Student: The target is a GntR family transcriptional regulator from Clostridium.

Target sequence: MLRVDPRSSTPIYKQIEFRIKELILKGALKSGEKLPSVREMAVLLTINPNTISKAYGNLEREGIIETLRGKGTFITANYKGSVDEKKMEYIREVLKTIILEASYSGIDKEEFINIVKQIFSEIRSEKV

Starting minibinder: MPETPEELWRRFRRRARPVARRLLRDYKRARRDGDEAALRRARRNIKIYRGFIDDPELHAIFNQ

Structure prediction before any mutation:
């Protein structure tokens, strides 16, 4: 059972980006921690180095990781980026679609909000 | 022609057990030898690997 879905229409490099972000949100990878090099990660996951490089490049452009010359690649300490207007609009449109689907399935506002809270809890706290 | 996502993850699944065993071996060696840098690296690699694989049997290998 893989956490990355080969049947997804999402490109492999985006799936890798998502998993790294998830590990950071869960606290499994901490601010300031050193990531494997592109080559090390490629070996670890058995994935083409160019795919890893693309994912790392995108994460670096987002300010989530940074490469320090001669020292390696690290999780950015205390990242506090601002959400630009286009990203916020995208988030809103996706959320609206999900809320409409939930409503047609009989999930009311209170229940939907509780689902969201549960998901945040699951991401932040992996008991056991 | 580039490898399809399905082909890539099929290869990953085939190699998952050997990779997990190597990660555990590296961890145990670093711990036995008291090599703190190697231990930090081994723990990190295991955390990353487990984040990409959701297989109870493979996760159980690391519960030693």

All structures and binding outcomes here are predicted from modelled complexes, not measured.

Does R15M give stronger binding than the starting design, our first baseline?

Tutor: No, predicted binding weakens sharply. Binder R15, in the first helix, rests against target T46, and with methionine no reliable complex emerges. Arginine's long, polar side chain may suit this loop better, though one contact hardly explains so large a loss.

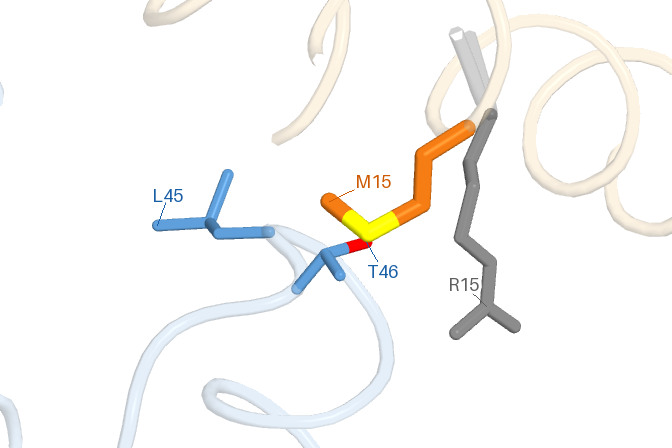
R15M laid onto the earlier pose near target L45 and T46, with the old side chain gray, the new orange and target residues blue. The close-ups each come from a single predicted structure, whose polar contacts are dashed; a bond that most other predictions lack is treated as absent in the text.

Student: What does F12W+N45E+F52Y do to the strength of the complex?

Tutor: It weakens it greatly in the model, leaving no dependable pose. Binder F12 touched target L45, binder N45 touched target L44, and binder F52, in the second helix, sat among target V4, I16, R19 and L45. Added bulk, charge or a hydroxyl could each disturb these largely hydrophobic contacts.

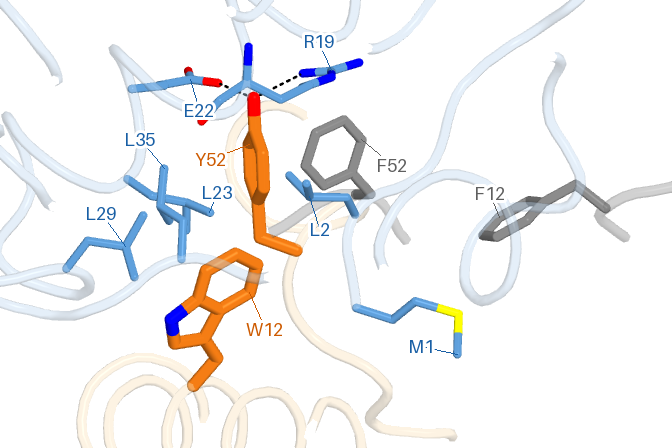
F52Y and F12W, with target L2, R19, L23 and L29.

Student: Does R13L+D54K undermine what the baseline does well?

Tutor: No, it is predicted to keep pace, and the baseline stays. Binder position 13 has no steady contact either way. K54 gives up the salt bridge to target R3 and nears the like-charged R19, but its backbone hydrogen-bonds to R3. The salt bridge therefore seems dispensable.

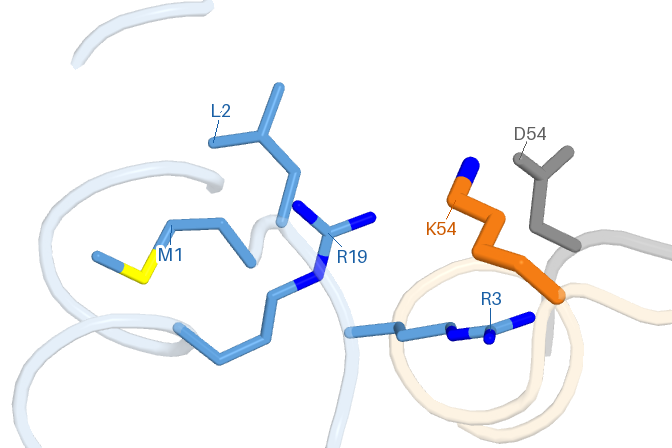
D54K, with target M1, L2, R3 and R19.

Student: Is F12S affinity-enhancing, affinity-reducing or affinity-neutral?

Tutor: Affinity-neutral, by prediction, so it is not kept. Serine loses the ring's contact with target L45 and only grazes L2 and T46. Binder F52 meanwhile reaches target L23, which may compensate.

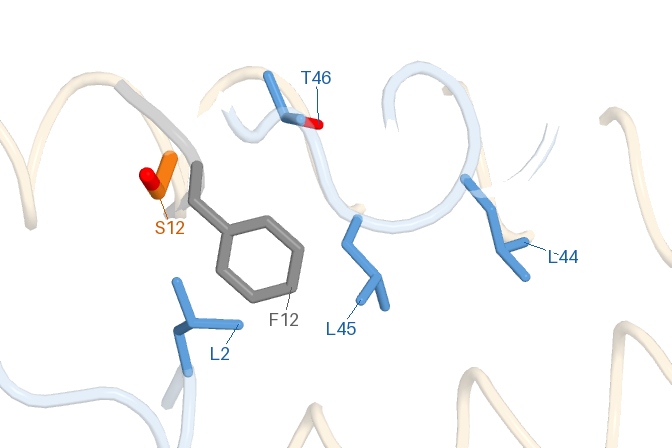
F12S, with target L2, L44, L45 and T46.

Student: Is it true that P5K+F12W+R41M would leave binding unaffected?

Tutor: No, computed binding drops steeply, with no credible pose. Binder P5 lay against target P6 and I12, while binder R41 had no steady partner. Both failed variants containing W12 raise the suspicion that tryptophan crowds target L45, but neither isolates it.

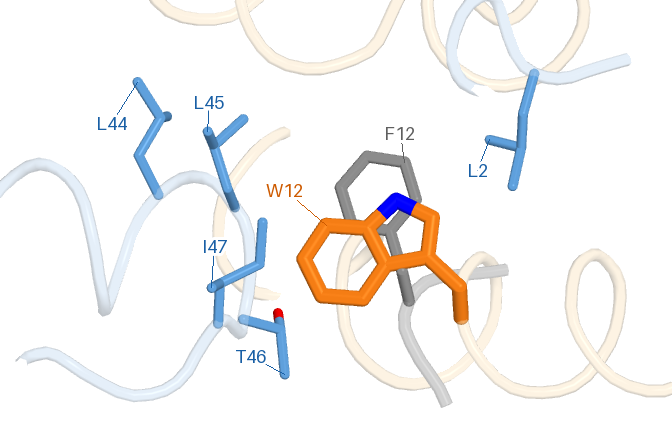
F12W laid onto the earlier pose, with target L44, L45, T46 and I47.

Student: Does W9Q bind more strongly than the baseline?

Tutor: Yes, stronger binding is predicted, and this becomes the baseline. Tryptophan leaned on target P6, whereas glutamine hydrogen-bonds to the backbone of target L2. The backbone of binder G51 also bonds to target R3. An amide probably suits the exposed backbone of the target's N-terminal stretch better than a large ring.

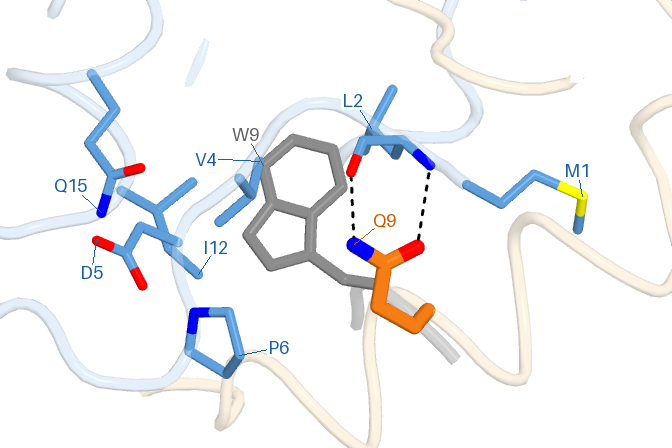
W9Q, with target L2, V4 and P6.

Student: What does G51L do to the complex?

Tutor: It weakens it drastically, according to the model, and no trustworthy pose remains. Binder G51, late in the second helix, had that backbone bond to target R3. Perhaps this particular arrangement leaves no room for leucine.

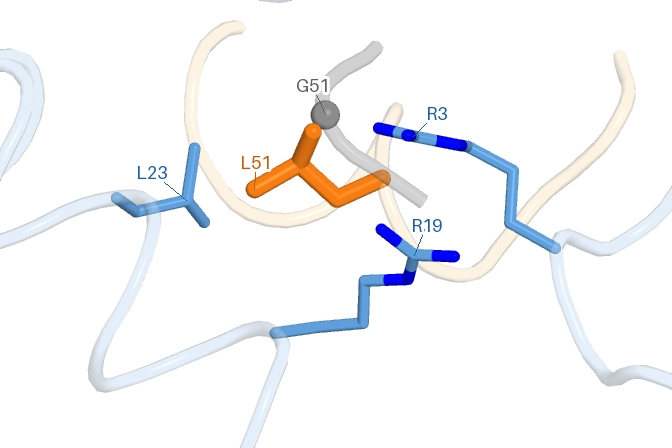
G51L laid onto the earlier pose, with target R3, R19 and L23.

Student: Does F12Y+N45H+F52M undermine the baseline?

Tutor: No, it builds on it, with better predicted binding, and all three carry forward. Y12 keeps the contact with target L45 and adds a hydrogen bond to its backbone, which phenylalanine's ring cannot make. H45 touches target L44, as asparagine did. M52 nestles among target I16, R19, I20 and L45, giving up phenylalanine's contact with L23. The hydroxyl and the flexible methionine are both plausible contributors, but the credit cannot be divided.

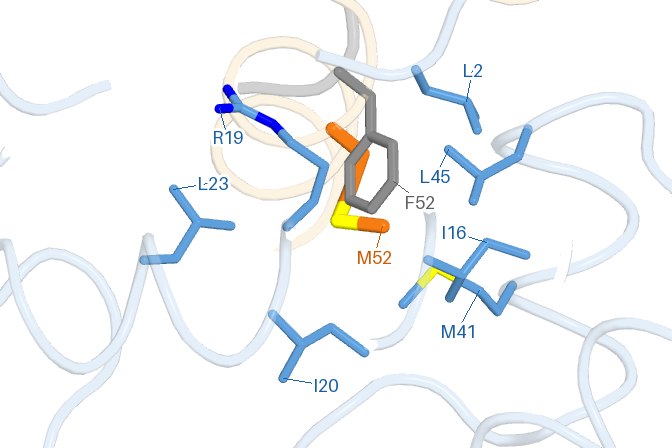
F52M, with target I16, R19, I20, L23 and L45.

Student: How would you categorise M52W?

Tutor: Strongly affinity-reducing in the prediction, with no convincing complex. Tryptophan's rigid double ring is probably too large for the pocket that methionine occupies between target I16, I20 and L45.

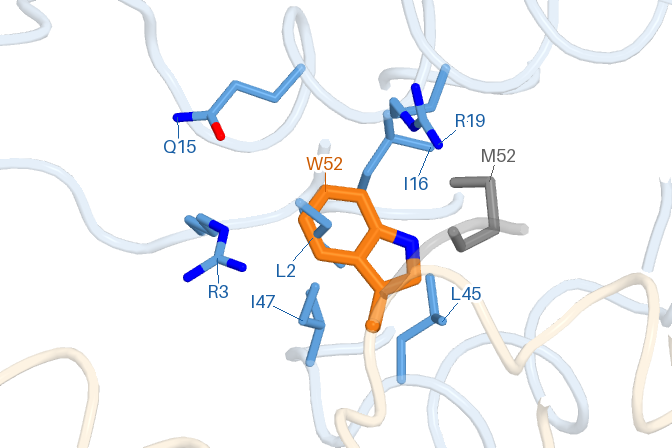
M52W laid onto the earlier pose, with target I16, R19 and L45.

Student: Would M52N+I53V+D54E leave binding unaffected?

Tutor: No, expected binding falls heavily, and the pose becomes uncertain. Binder I53 touched target L45, and binder D54 met target M1 and R3. Placing a short, polar asparagine in the hydrophobic pocket is the likeliest culprit, though the neighbouring substitutions may contribute.

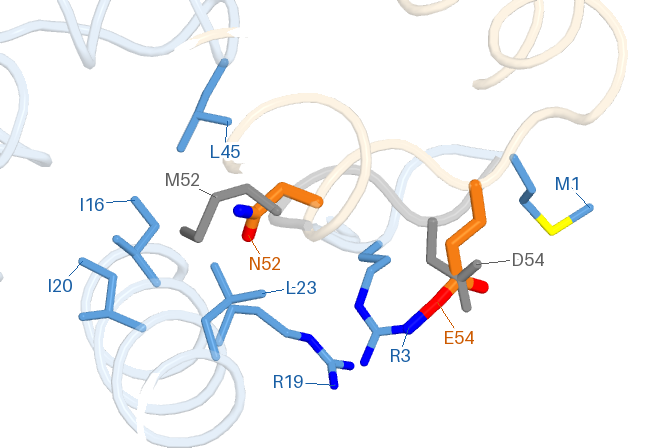
M52N and D54E, with target M1, R3, I16, I20 and L45.

Student: Does R22G+K47E+Y49L bring about stronger binding?

Tutor: No, modelled binding is far weaker, without a reliable pose. Binder K47 formed a salt bridge with target E33 and a hydrogen bond to the backbone of A28. Glutamate would forfeit both and could repel E33. Binder R22 and Y49 only brushed target V43 and L44, although glycine might also loosen the first helix.

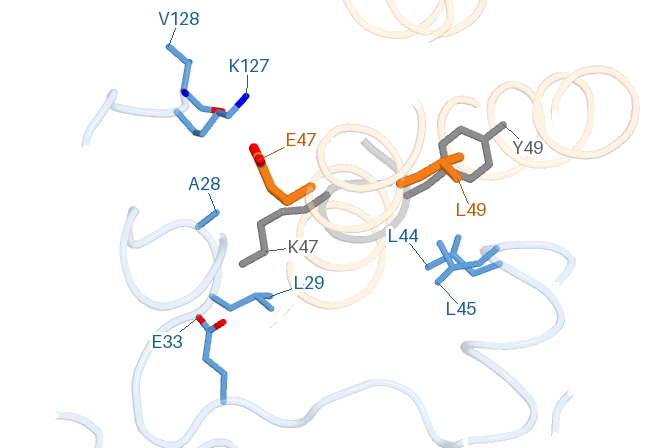
K47E and Y49L, with target A28, E33 and L44.

Student: What does K47F+G51D do to the strength of the complex?

Tutor: It is predicted to weaken it severely, again with no settled pose. Phenylalanine cannot replace lysine's polar bonds to target A28 and E33. Binder G51 was bonding through its backbone to target R19, and aspartate may bring charge too near the target's leucines. Either could be responsible.

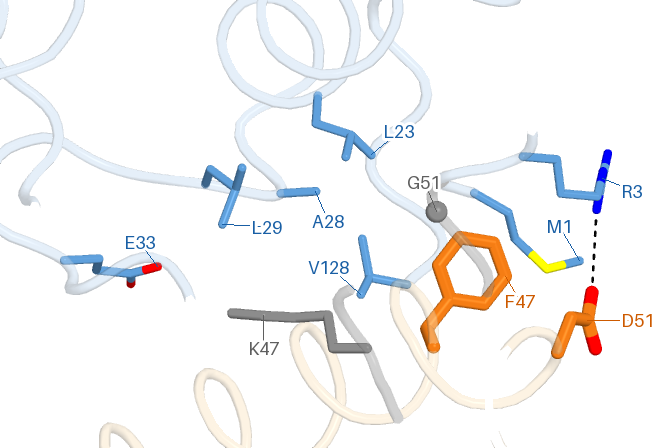
K47F and G51D, with target L23, A28, L29 and E33.

Student: Does P5D+M52F undermine the baseline?

Tutor: Yes, badly, in the prediction, which finds no dependable complex. Binder P5 had no steady contact in this baseline, and M52 filled the pocket by target I16 and I20. Phenylalanine fitted there in earlier designs, so either the fit has changed or losing proline matters. The contacts do not settle it.

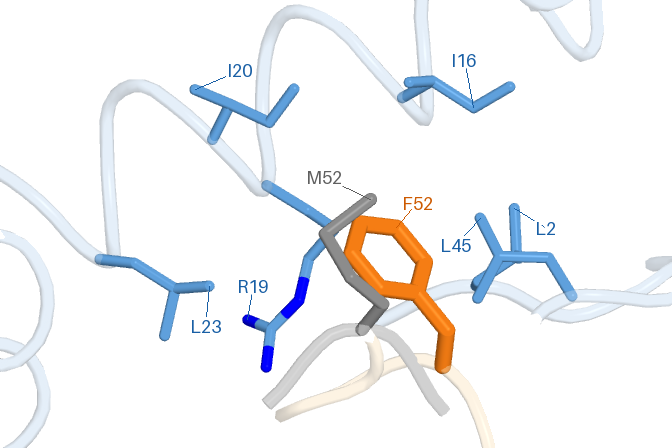
M52F laid onto the earlier pose, with target I16, R19, I20 and L45.

Student: Which category does L8I+G51L fall into?

Tutor: Affinity-enhancing, as computed, and it becomes the baseline. Binder L8 merely skimmed target V4, while I8 sits against V4 and P6. L51 keeps the backbone bond to target R19 and adds hydrophobic contact with L23, A28, L29 and V128. G51L failed alone when the binder had F52, which itself touched target L23. M52 may have freed that space, though positions 8, 12 and 45 also differ.

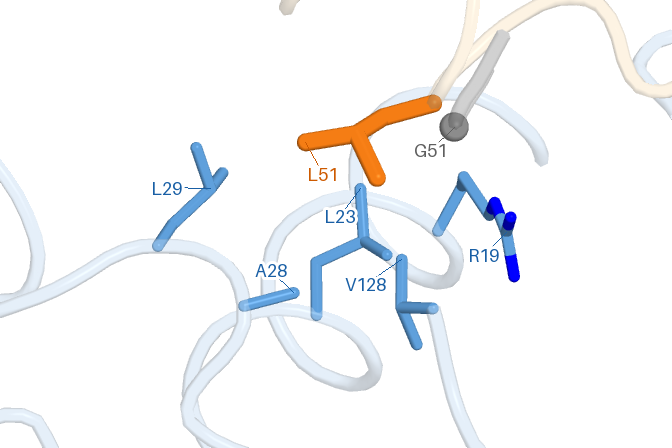
G51L, with target R19, L23, A28, L29 and V128.

Student: Is it true that V19A+H45Y+Y49A would leave binding unaffected?

Tutor: No, predicted binding drops a long way. Binder positions 19, 23 and 45 all lose contact with target L44. A49 now touches it, and Y45 gains a hydrogen bond to target E40, but these apparently cannot make up for uncovering that leucine.

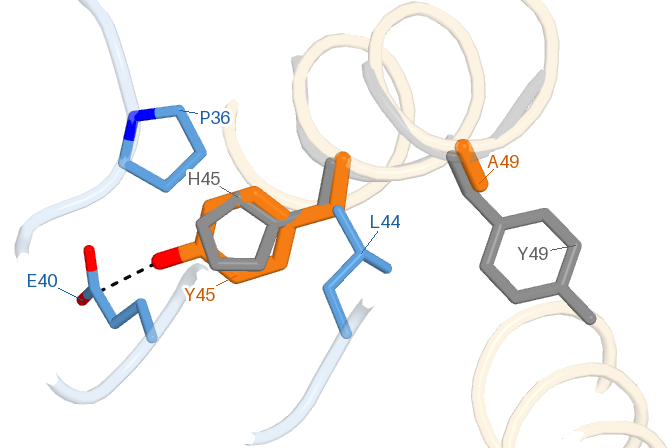
H45Y and Y49A, with target P36, E40 and L44.

Student: Does E3D+A16L+Y49F bind more strongly than the baseline?

Tutor: Yes, the model predicts stronger binding, and all three are kept. Binder A16 hardly reached target T46, whereas L16 presses against L45, plausibly burying more hydrophobic surface. Binder E3 had no steady partner, but the backbone of D3 bonds to target R7. F49 only grazes target L44, as tyrosine did. Binder Q9 also gains bonds to the backbone of target L2 and V4, so no single substitution can take the credit.

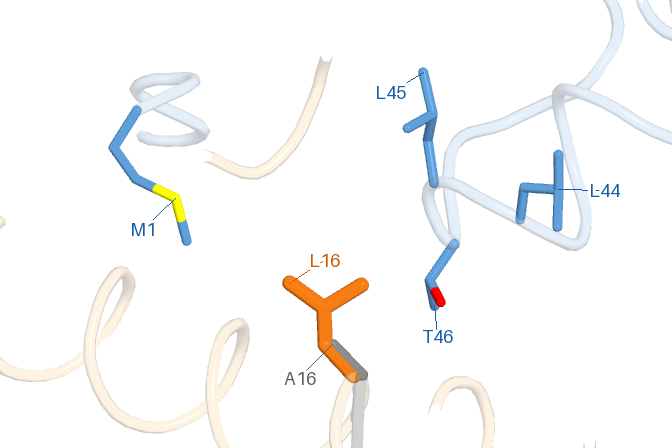
A16L, with target M1, L44, L45 and T46.

Student: Which design is best overall?

Tutor: That last one, predicted to bind far better than the start. It carries E3D+L8I+W9Q+F12Y+A16L+N45H+Y49F+G51L+F52M.

Final sequence: MPDTPEEIQRRYRRRLRPVARRLLRDYKRARRDGDEAALRRARRHIKIFRLMIDDPELHAIFNQ

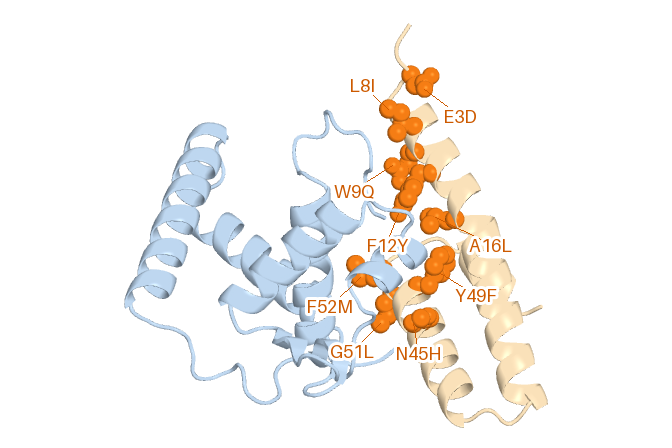
The whole final complex, with the target pale blue, the binder pale orange and side chains differing from the start as orange spheres.

Student: So what does this target want from a binder?

Tutor: The predictions favor hydrophobic cover over target L44 and L45, supplied by binder Y12, L16, V19, L23, H45, I48 and I53. They favor methionine at binder position 52, in the pocket by target I16 and I20, and, alongside it, leucine at 51 against target L23 and L29.

Around that core, they favor polar partners: binder Q9 for the target's N-terminal backbone, the Y12 hydroxyl for the backbone of target L45, R15 beside target T46, and K47 for target E33.

They disfavor tryptophan at 52, methionine at 15, and leucine at 51 in the earlier F52 background. More tentatively, since these came in combinations, avoid tryptophan at 12, asparagine at 52, losing the positive charge at 47, and stripping contacts from target L44.